A tryptophan on a helix of the target, a PIN domain-containing protein from Cyanophyceae, stood out in a largely hydrophobic binding site edged with charged residues. Variants of an 85-residue minibinder were compared against this site. All structures, and every judgment of stronger, weaker or unchanged binding, were computed rather than measured.

Target sequence: MLDTHTFIWYSEGLPNLPNPIRIAIEDADQAYVSIVSLWEIAIKVSLGKLALQADYTTLESGLLSARLTLLPISFDDTVGVISLPSHHRDPFDRILVAQAINLNCPLVSRDSILDAYPVQRSWV

Starting binder sequence: SLREVLRLFRRVRSSGSPEDAEIFEEAALRYARETGSQAALLIVTMLLAMVDYLENGGSPEDDDGFDADLFDALERHAEELIANQ

This is the structural model for those sequences.
């Protein structure tokens, strides 16, 4: 599962994403992006806190073209959010961590603060 | 209802009270279990995550990307969903 920044860097071809991580995403049998990341991007773009090269309205079709799977939110994810220890302040990241744990899959993220959670973080 | 969940969230935001947070969480989970709406579930889950942020010393004045503008935008999305019900 890609975190929000990893998804942006992957989809826009930005150099912030190390080549080994890009290759791992491209070669994975399943690579996920959460609906929460799309919502985070929409909100932050509307507030002027995030800039995209692409038009926001093209993100879903670009996700499908890149063979990424869009994850919905579930009630189990909601339960996970309230059950997690309080180690990280970003509410968006807290939801992504809960989803990754529930799916039993790695979370691809540069943010080492997330190692405080019982999640498998993947980065070089 | 989502309107009641949002009202309870706003009370937590203004009071900072652990008792208000507990009341909010109970109502939010009840609503989340019963809703069939992805949009409603997303909003409620985010509101729950924001209460955790507030309880752990988070502040709208912090420059960590979670300021008052972001809180207001999220509450506005909740109001829009309520209006469309």
């Amino acid at each position: 599962m890609l975190d929000t920044h990893t998804f942006i860097w992957y989809s826009e071809g930005l150099p912030n994403l190390p080549n080994p991580i890009r290759i791992a995403i491209e070669d994975a049998d399943q690579a996920y992006v959460s609906i929460v990341s799309l919502w985070e991007i929409a909100i932050k773009v509307s507030l002027g806190k995030l800039a995209l090269q692409a038009d926001y309205t093209t993100l879903e079709s670009g996700l499908l073209s890149a063979r990424l799977t869009l994850l919905p939110i579930s009630f189990d994810d909601t339960v996970g959010v309230i059950s997690l220890p309080s180690h990280h302040r970003d509410p968006f990241d807290r939801i992504l961590v809960a989803q990754a744990i529930n799916l039993n899959c790695p979370l691809v993220s540069r943010d080492s603060i997330l190692d405080a959670y019982p999640v498998q973080r993947s980065w070089v | 209802s989502l309107r009641e969940v949002l009202r309870l969230f706003r009370r937590v935001r203004s009071s900072g009270s652990p008792e208000d947070a507990e009341i909010f969480e109970e109502a939010a989970l009840r609503y989340a279990r019963e809703t069939g709406s992805q949009a409603a579930l997303l909003i409620v889950t985010m509101l729950l995550a924001m209460v955790d942020y507030l309880e752990n010393g988070g502040s709208p004045e912090d420059d960590d990307g979670f300021d008052a503008d972001l809180f207001d935008a999220l509450e506005r999305h909740a109001e829009e969903l309520i209006a469309n019900q």

Helix 3 of the binder ran across the site, with L42, I43 and M46 against the tryptophan, target W39. Helix 2 covered target F75 and I82, while helix 4 lay along target W39, I43 and L47. Each variant was compared with the template, the best design up to that point.

Once D64P was adopted, the binder was predicted to bind more tightly. Binder D64, in the loop before helix 4, had only grazed target R89, and proline made no lasting contact. Nearby, binder D69 exchanged packing on target L47 for a salt bridge with K49, binder L70 reached target K44, and binder F66 left target D90. Proline restricts the backbone and may have settled the loop. This variant became the template.

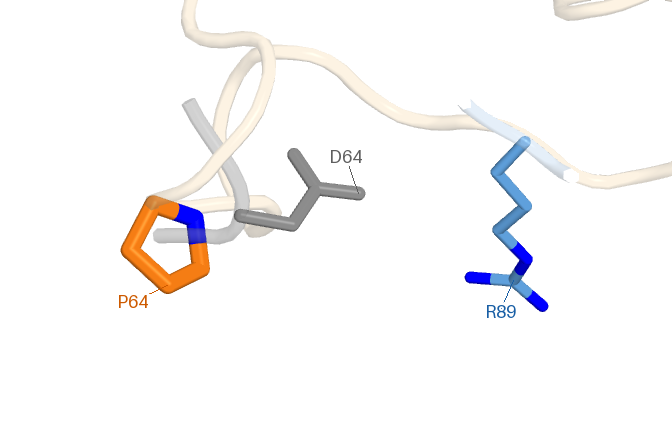
Binder mutation D64P is shown near target R89, with the old side chain gray, the new one orange and the target residue blue. Here and below, any dashes link polar atoms that lie close in one sampled model; the text follows the consensus of the predictions, so the two can differ.

Swapped into the template, R33M/T45N impaired predicted binding. In helix 2, M33 rested on target F75 as arginine had. In helix 3, N45 still hydrogen-bonded to target T78 but lost threonine's packing against target V81 and I95. A polar amide probably suited this hydrophobic patch less well, although neither mutation was tested alone.

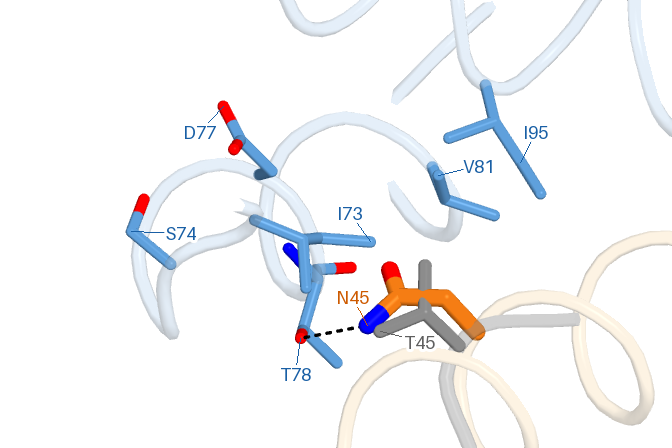
Binder mutation T45N is shown among target I73, T78, V81 and I95.

Computationally, the binder carrying D69A bound comparably to the template. This helix 4 position gave up its salt bridge with target K49 and packed against target L47 instead. The salt bridge thus appeared dispensable or offset by the nonpolar contact, and the template was retained.

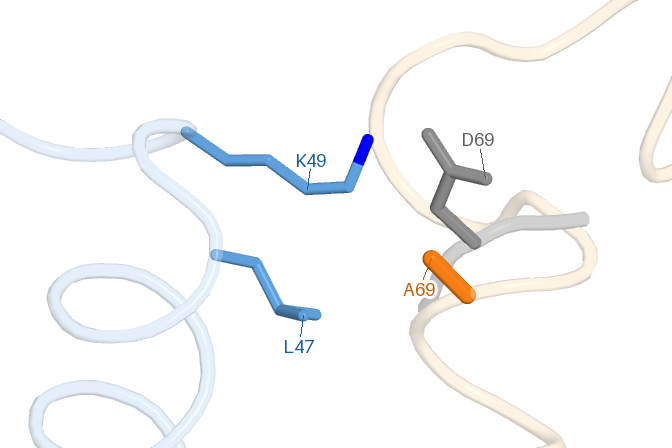
Binder mutation D69A is shown beside target L47 and K49.

Within the binder, L41Y decreased the predicted affinity. Tyrosine lay against target I73, S74 and F75, just as the helix 3 leucine had, and binder Q38 gained contact with target P72. These contacts did not explain the decline, though a rigid ring may have fitted less comfortably than leucine.

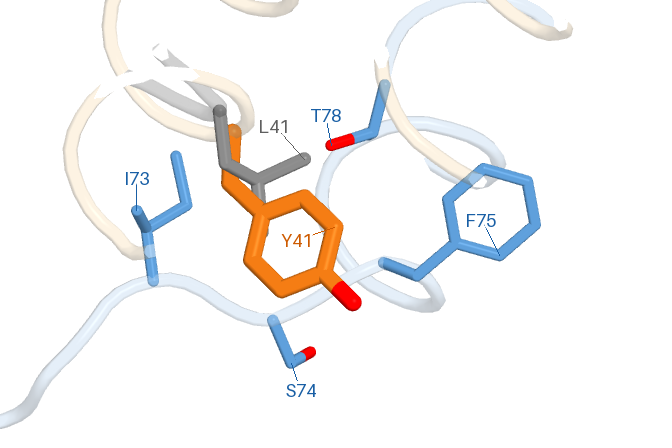
Binder mutation L41Y is shown against target I73, S74, F75 and T78.

With D52I in place, the binder was expected to bind as before. The helix 3 aspartate had formed a hydrogen bond with target S86 and a salt bridge with target R94, whereas isoleucine packed against target V81, I82 and R94. Nonpolar contact plausibly made up for the lost polar bonds. The mutation was not carried forward.

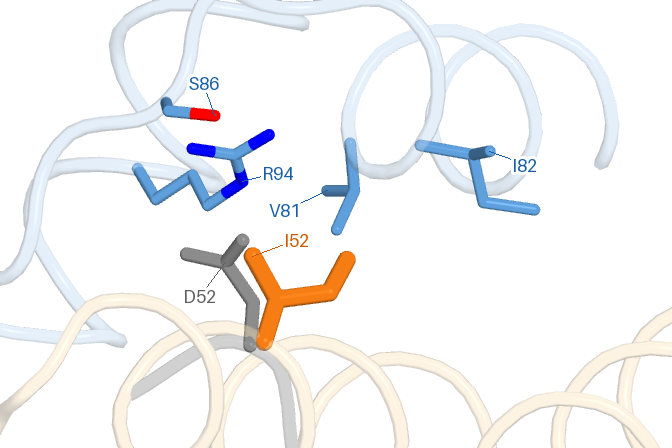
Binder mutation D52I is shown with target V81, I82, S86 and R94.

Introduced into the template, R30D/L74I boosted predicted binding. Position 30 in helix 2 had no persistent target contact with either side chain. In helix 4, L74 had touched target W39, I43 and F92, while I74 touched only W39, and binder M46 gained packing on target P91. The contacts offered no clear explanation, and the benefit could not be assigned to either mutation. Both entered the template.

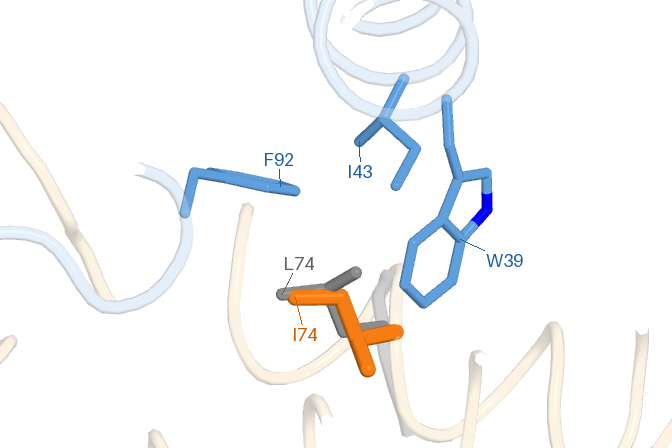
Binder mutation L74I is shown with target W39, I43 and F92.

In the calculations, the binder carrying H77W bound about as well as the template. The helix 4 histidine had hydrogen-bonded to target W39 and packed against both it and target I43. Tryptophan kept only the packing on W39, so its broader ring may have compensated, or the lost contacts mattered little. H77 was retained.

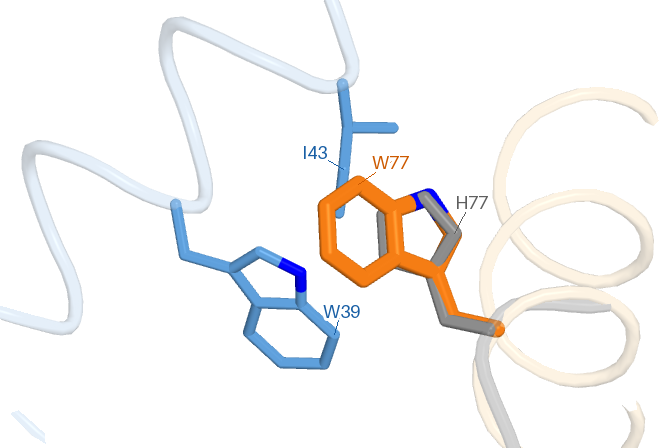
Binder mutation H77W is shown beside target W39 and I43.

The G65K mutation left the binder's computed affinity essentially unaltered. The loop glycine had brushed target K44 and D90, and lysine brushed only K44. The added charge found no stable partner on the target, which probably explained the lack of effect, and the template kept glycine.

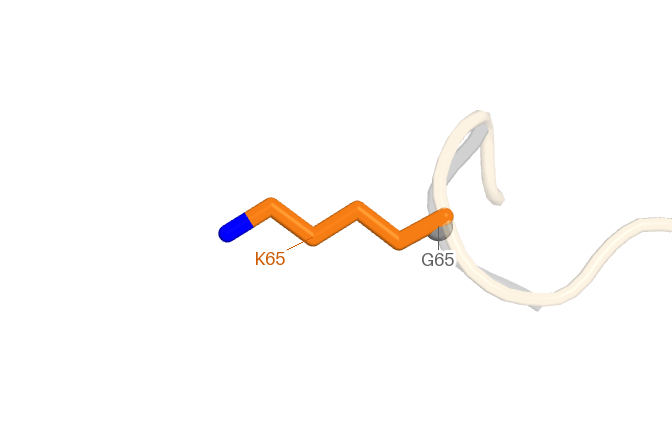
Binder mutation G65K is shown with no target residue close enough to be drawn.

Once I43A/D67I was introduced, the binder was predicted to bind more loosely. Shortening binder I43 in helix 3 removed its contact with target W39, and isoleucine at loop position 67 could not keep the salt bridge with target K49. Packing also shifted along helix 3, where T45 lost target V81 and M46 traded target P91 for V36. Either mutation could have been responsible.

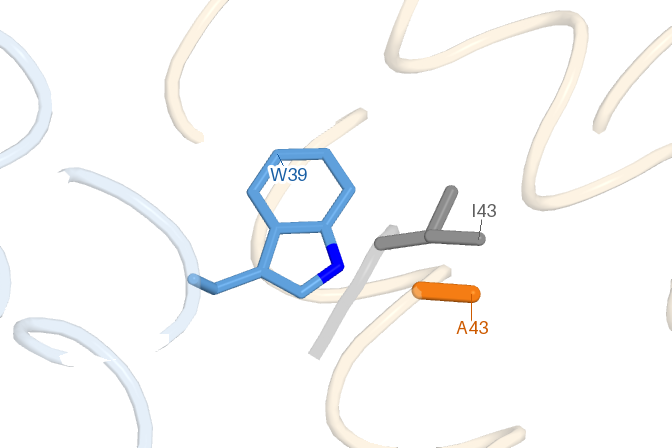
Binder mutation I43A is shown next to target W39.

Placed in the template, I74A weakened modelled binding. Alanine no longer reached from helix 4 to target W39, and the salt bridge between binder D69 and target K49 also disappeared. Since leucine and isoleucine had both reached the tryptophan, the position appeared to need a hydrophobic side chain larger than a methyl group.

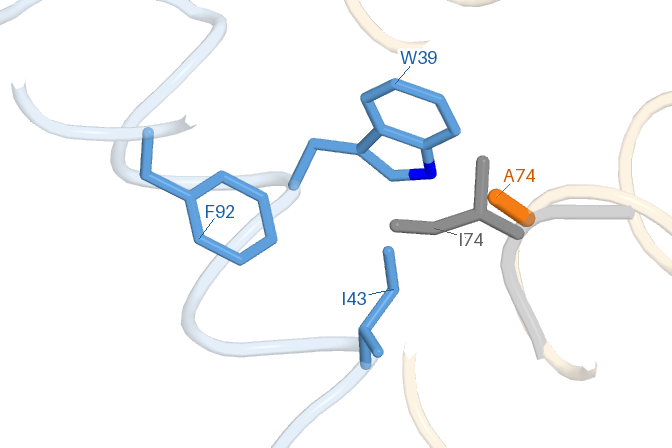
Binder mutation I74A is shown with target W39, I43 and F92.

Computationally, the binder carrying L29F/L41F bound less favorably than the template. In helix 2, F29 kept leucine's contact with target I82 and added F75, T78 and V79. Binder F41 retained target I73, S74 and F75, while binder H77 lost its hydrogen bond to target W39. The earlier L41Y result cast suspicion on a ring at position 41, although F29 may also have contributed.

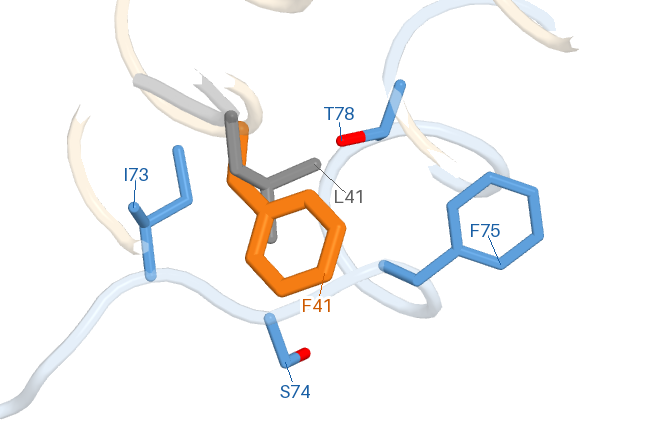
Binder mutation L41F is shown against target I73, S74, F75 and T78.

Within the binder, F66M made no appreciable difference to predicted affinity. Methionine at this loop position covered target P91 and F92 as phenylalanine had, suggesting that a flexible nonpolar chain could stand in for the ring. The template kept F66.

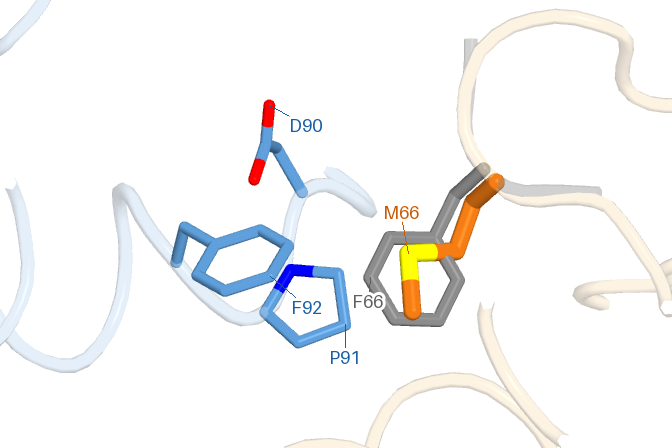
Binder mutation F66M is shown near target D90, P91 and F92.

With H77Y adopted, the modelled binder held the target much as before. Tyrosine preserved the packing on target W39 and I43 but not the hydrogen bond to W39. As with H77W, another aromatic ring seemed sufficient without that bond, and the template was unchanged.

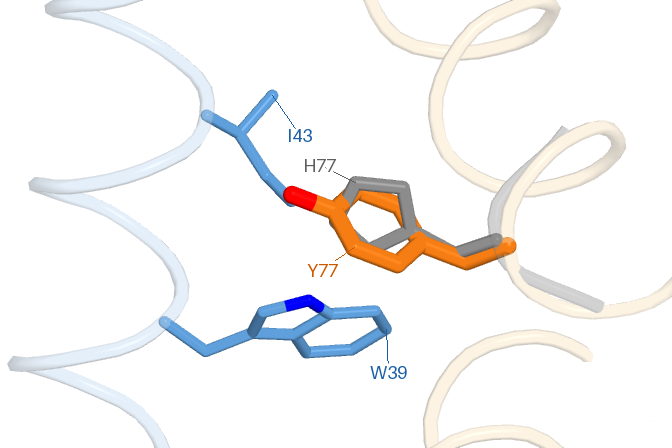
Binder mutation H77Y is shown beside target W39 and I43.

Swapped into the template, G36R did not noticeably alter predicted binding. Neither glycine nor arginine made lasting contact with the target from this loop between helices 2 and 3, consistent with a position outside the interface. The mutation was not kept.

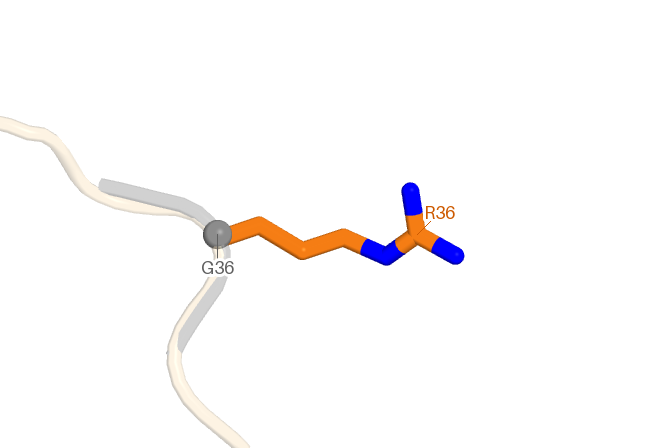
Binder mutation G36R is shown with no target residue within drawing range.

By computation, the binder carrying T45W/Y53M bound far less favorably than the template. Both positions lay in helix 3. W45 kept a hydrogen bond to target T78 and reached V36 and D77 but lost V81, while M53 touched target R89 in place of tyrosine's contact with P91. Binder D52, F66 and D69 lost interactions with target R94, F92 and K49, respectively. A bulky indole in the middle of the interface may have displaced the binder, though its effect was not isolated.

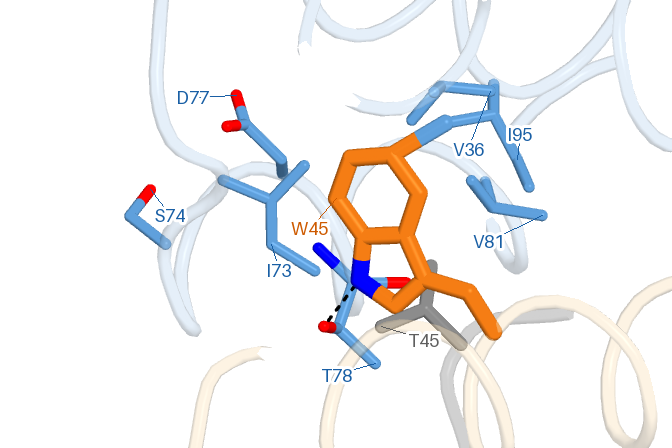
Binder mutation T45W is shown among target V36, I73, D77, T78, V81 and I95.

Within the binder, E25F/D69W sharply decreased the expected affinity. Position 25 in helix 2 only skimmed target I82 before and after. W69 replaced the salt bridge with packing on target I43, K44, L47 and K49, but binder L41, T45 and F66 lost target F75, V81 and F92, respectively. Fitting a large ring at the edge may have disturbed packing elsewhere, although a role for F25 could not be excluded.

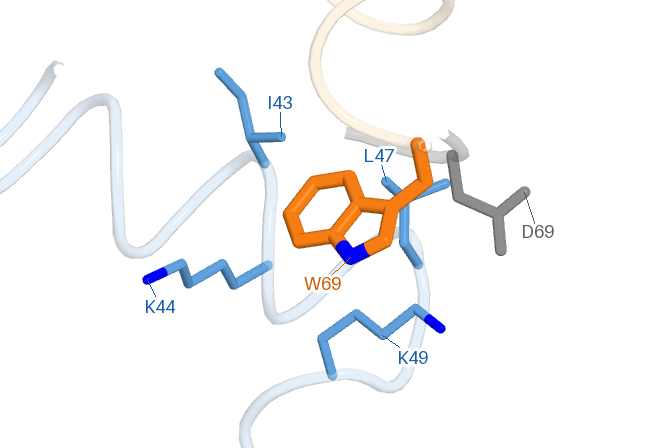
Binder mutation D69W is shown with target I43, K44, L47 and K49.

Once S1Q/D69A was adopted, the binder was predicted to bind more tightly. The N-terminal residue made no stable target contact in either form, and A69 gave up the salt bridge, only grazing target L47 and K49. The contacts did not account for the gain. Because D69A alone had been neutral in an earlier template, the benefit could have come from S1Q, the pairing or the changed background. Both mutations were carried forward.

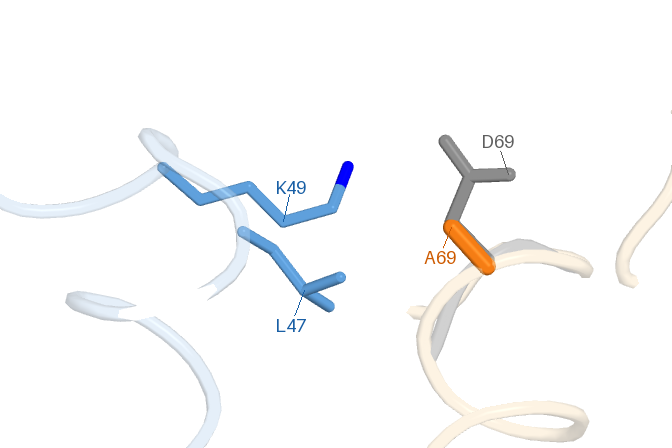
Binder mutation D69A is shown near target L47 and K49.

Introduced into the template, A32Q/F66Y impaired computed binding. In helix 2, Q32 kept alanine's contact with target F75 and added a hydrogen bond to target T78. In the loop, Y66 kept target P91 but left F92 for R89 and D90, and binder L41, Y53 and L70 also lost packing. The hydroxyl may have drawn the ring toward polar neighbors, a shift not seen with methionine, but the two mutations were not separated.

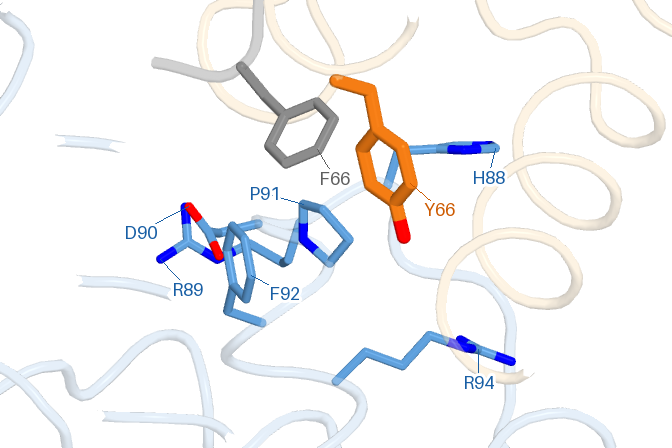
Binder mutation F66Y is shown with target R89, D90, P91 and F92.

The best design overall carried S1Q/R30D/D64P/D69A/L74I. It was predicted to bind far better than the starting binder, and its interface was modelled with confidence.

Final binder sequence: QLREVLRLFRRVRSSGSPEDAEIFEEAALDYARETGSQAALLIVTMLLAMVDYLENGGSPEDDPGFDAALFDAIERHAEELIANQ

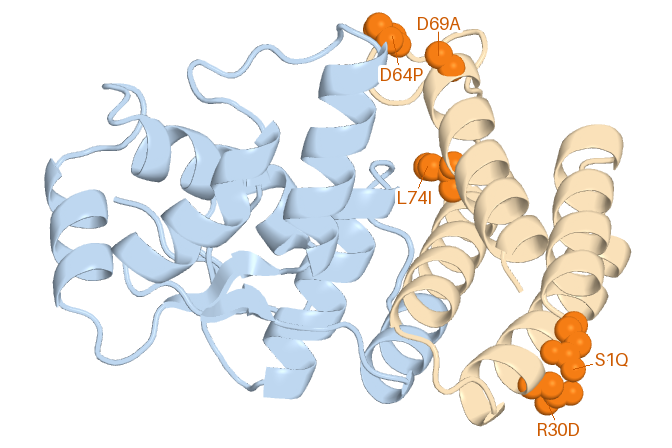
The final complex is shown with the target pale blue, the binder pale orange and the side chains that differ from the start as orange spheres.

Taken together, the predictions favored a binder whose helix 3 carried the interface with mostly nonpolar side chains of moderate size. Binder L41 lay on target I73 to F75, and the compact T45 hydrogen-bonded to target T78 while packing on V81 and I95. Binder L42, I43 and M46 gathered around target W39, joined from helix 4 by I74 and an aromatic residue at 77. In the loop, the predictions favored proline at 64 and accepted phenylalanine or methionine at 66 over target P91 and F92. The salt bridges from binder positions 52 and 69 were replaceable, by isoleucine and alanine respectively.

The predictions disfavored an aromatic ring at binder position 41 and alanine at 74. On the weaker evidence of paired mutations, they also argued against asparagine or tryptophan at 45, tyrosine at 66, tryptophan at 69, and the joint loss of binder I43 and D67. Variants that added bulk and new contacts at the expense of existing packing were repeatedly predicted to bind less well.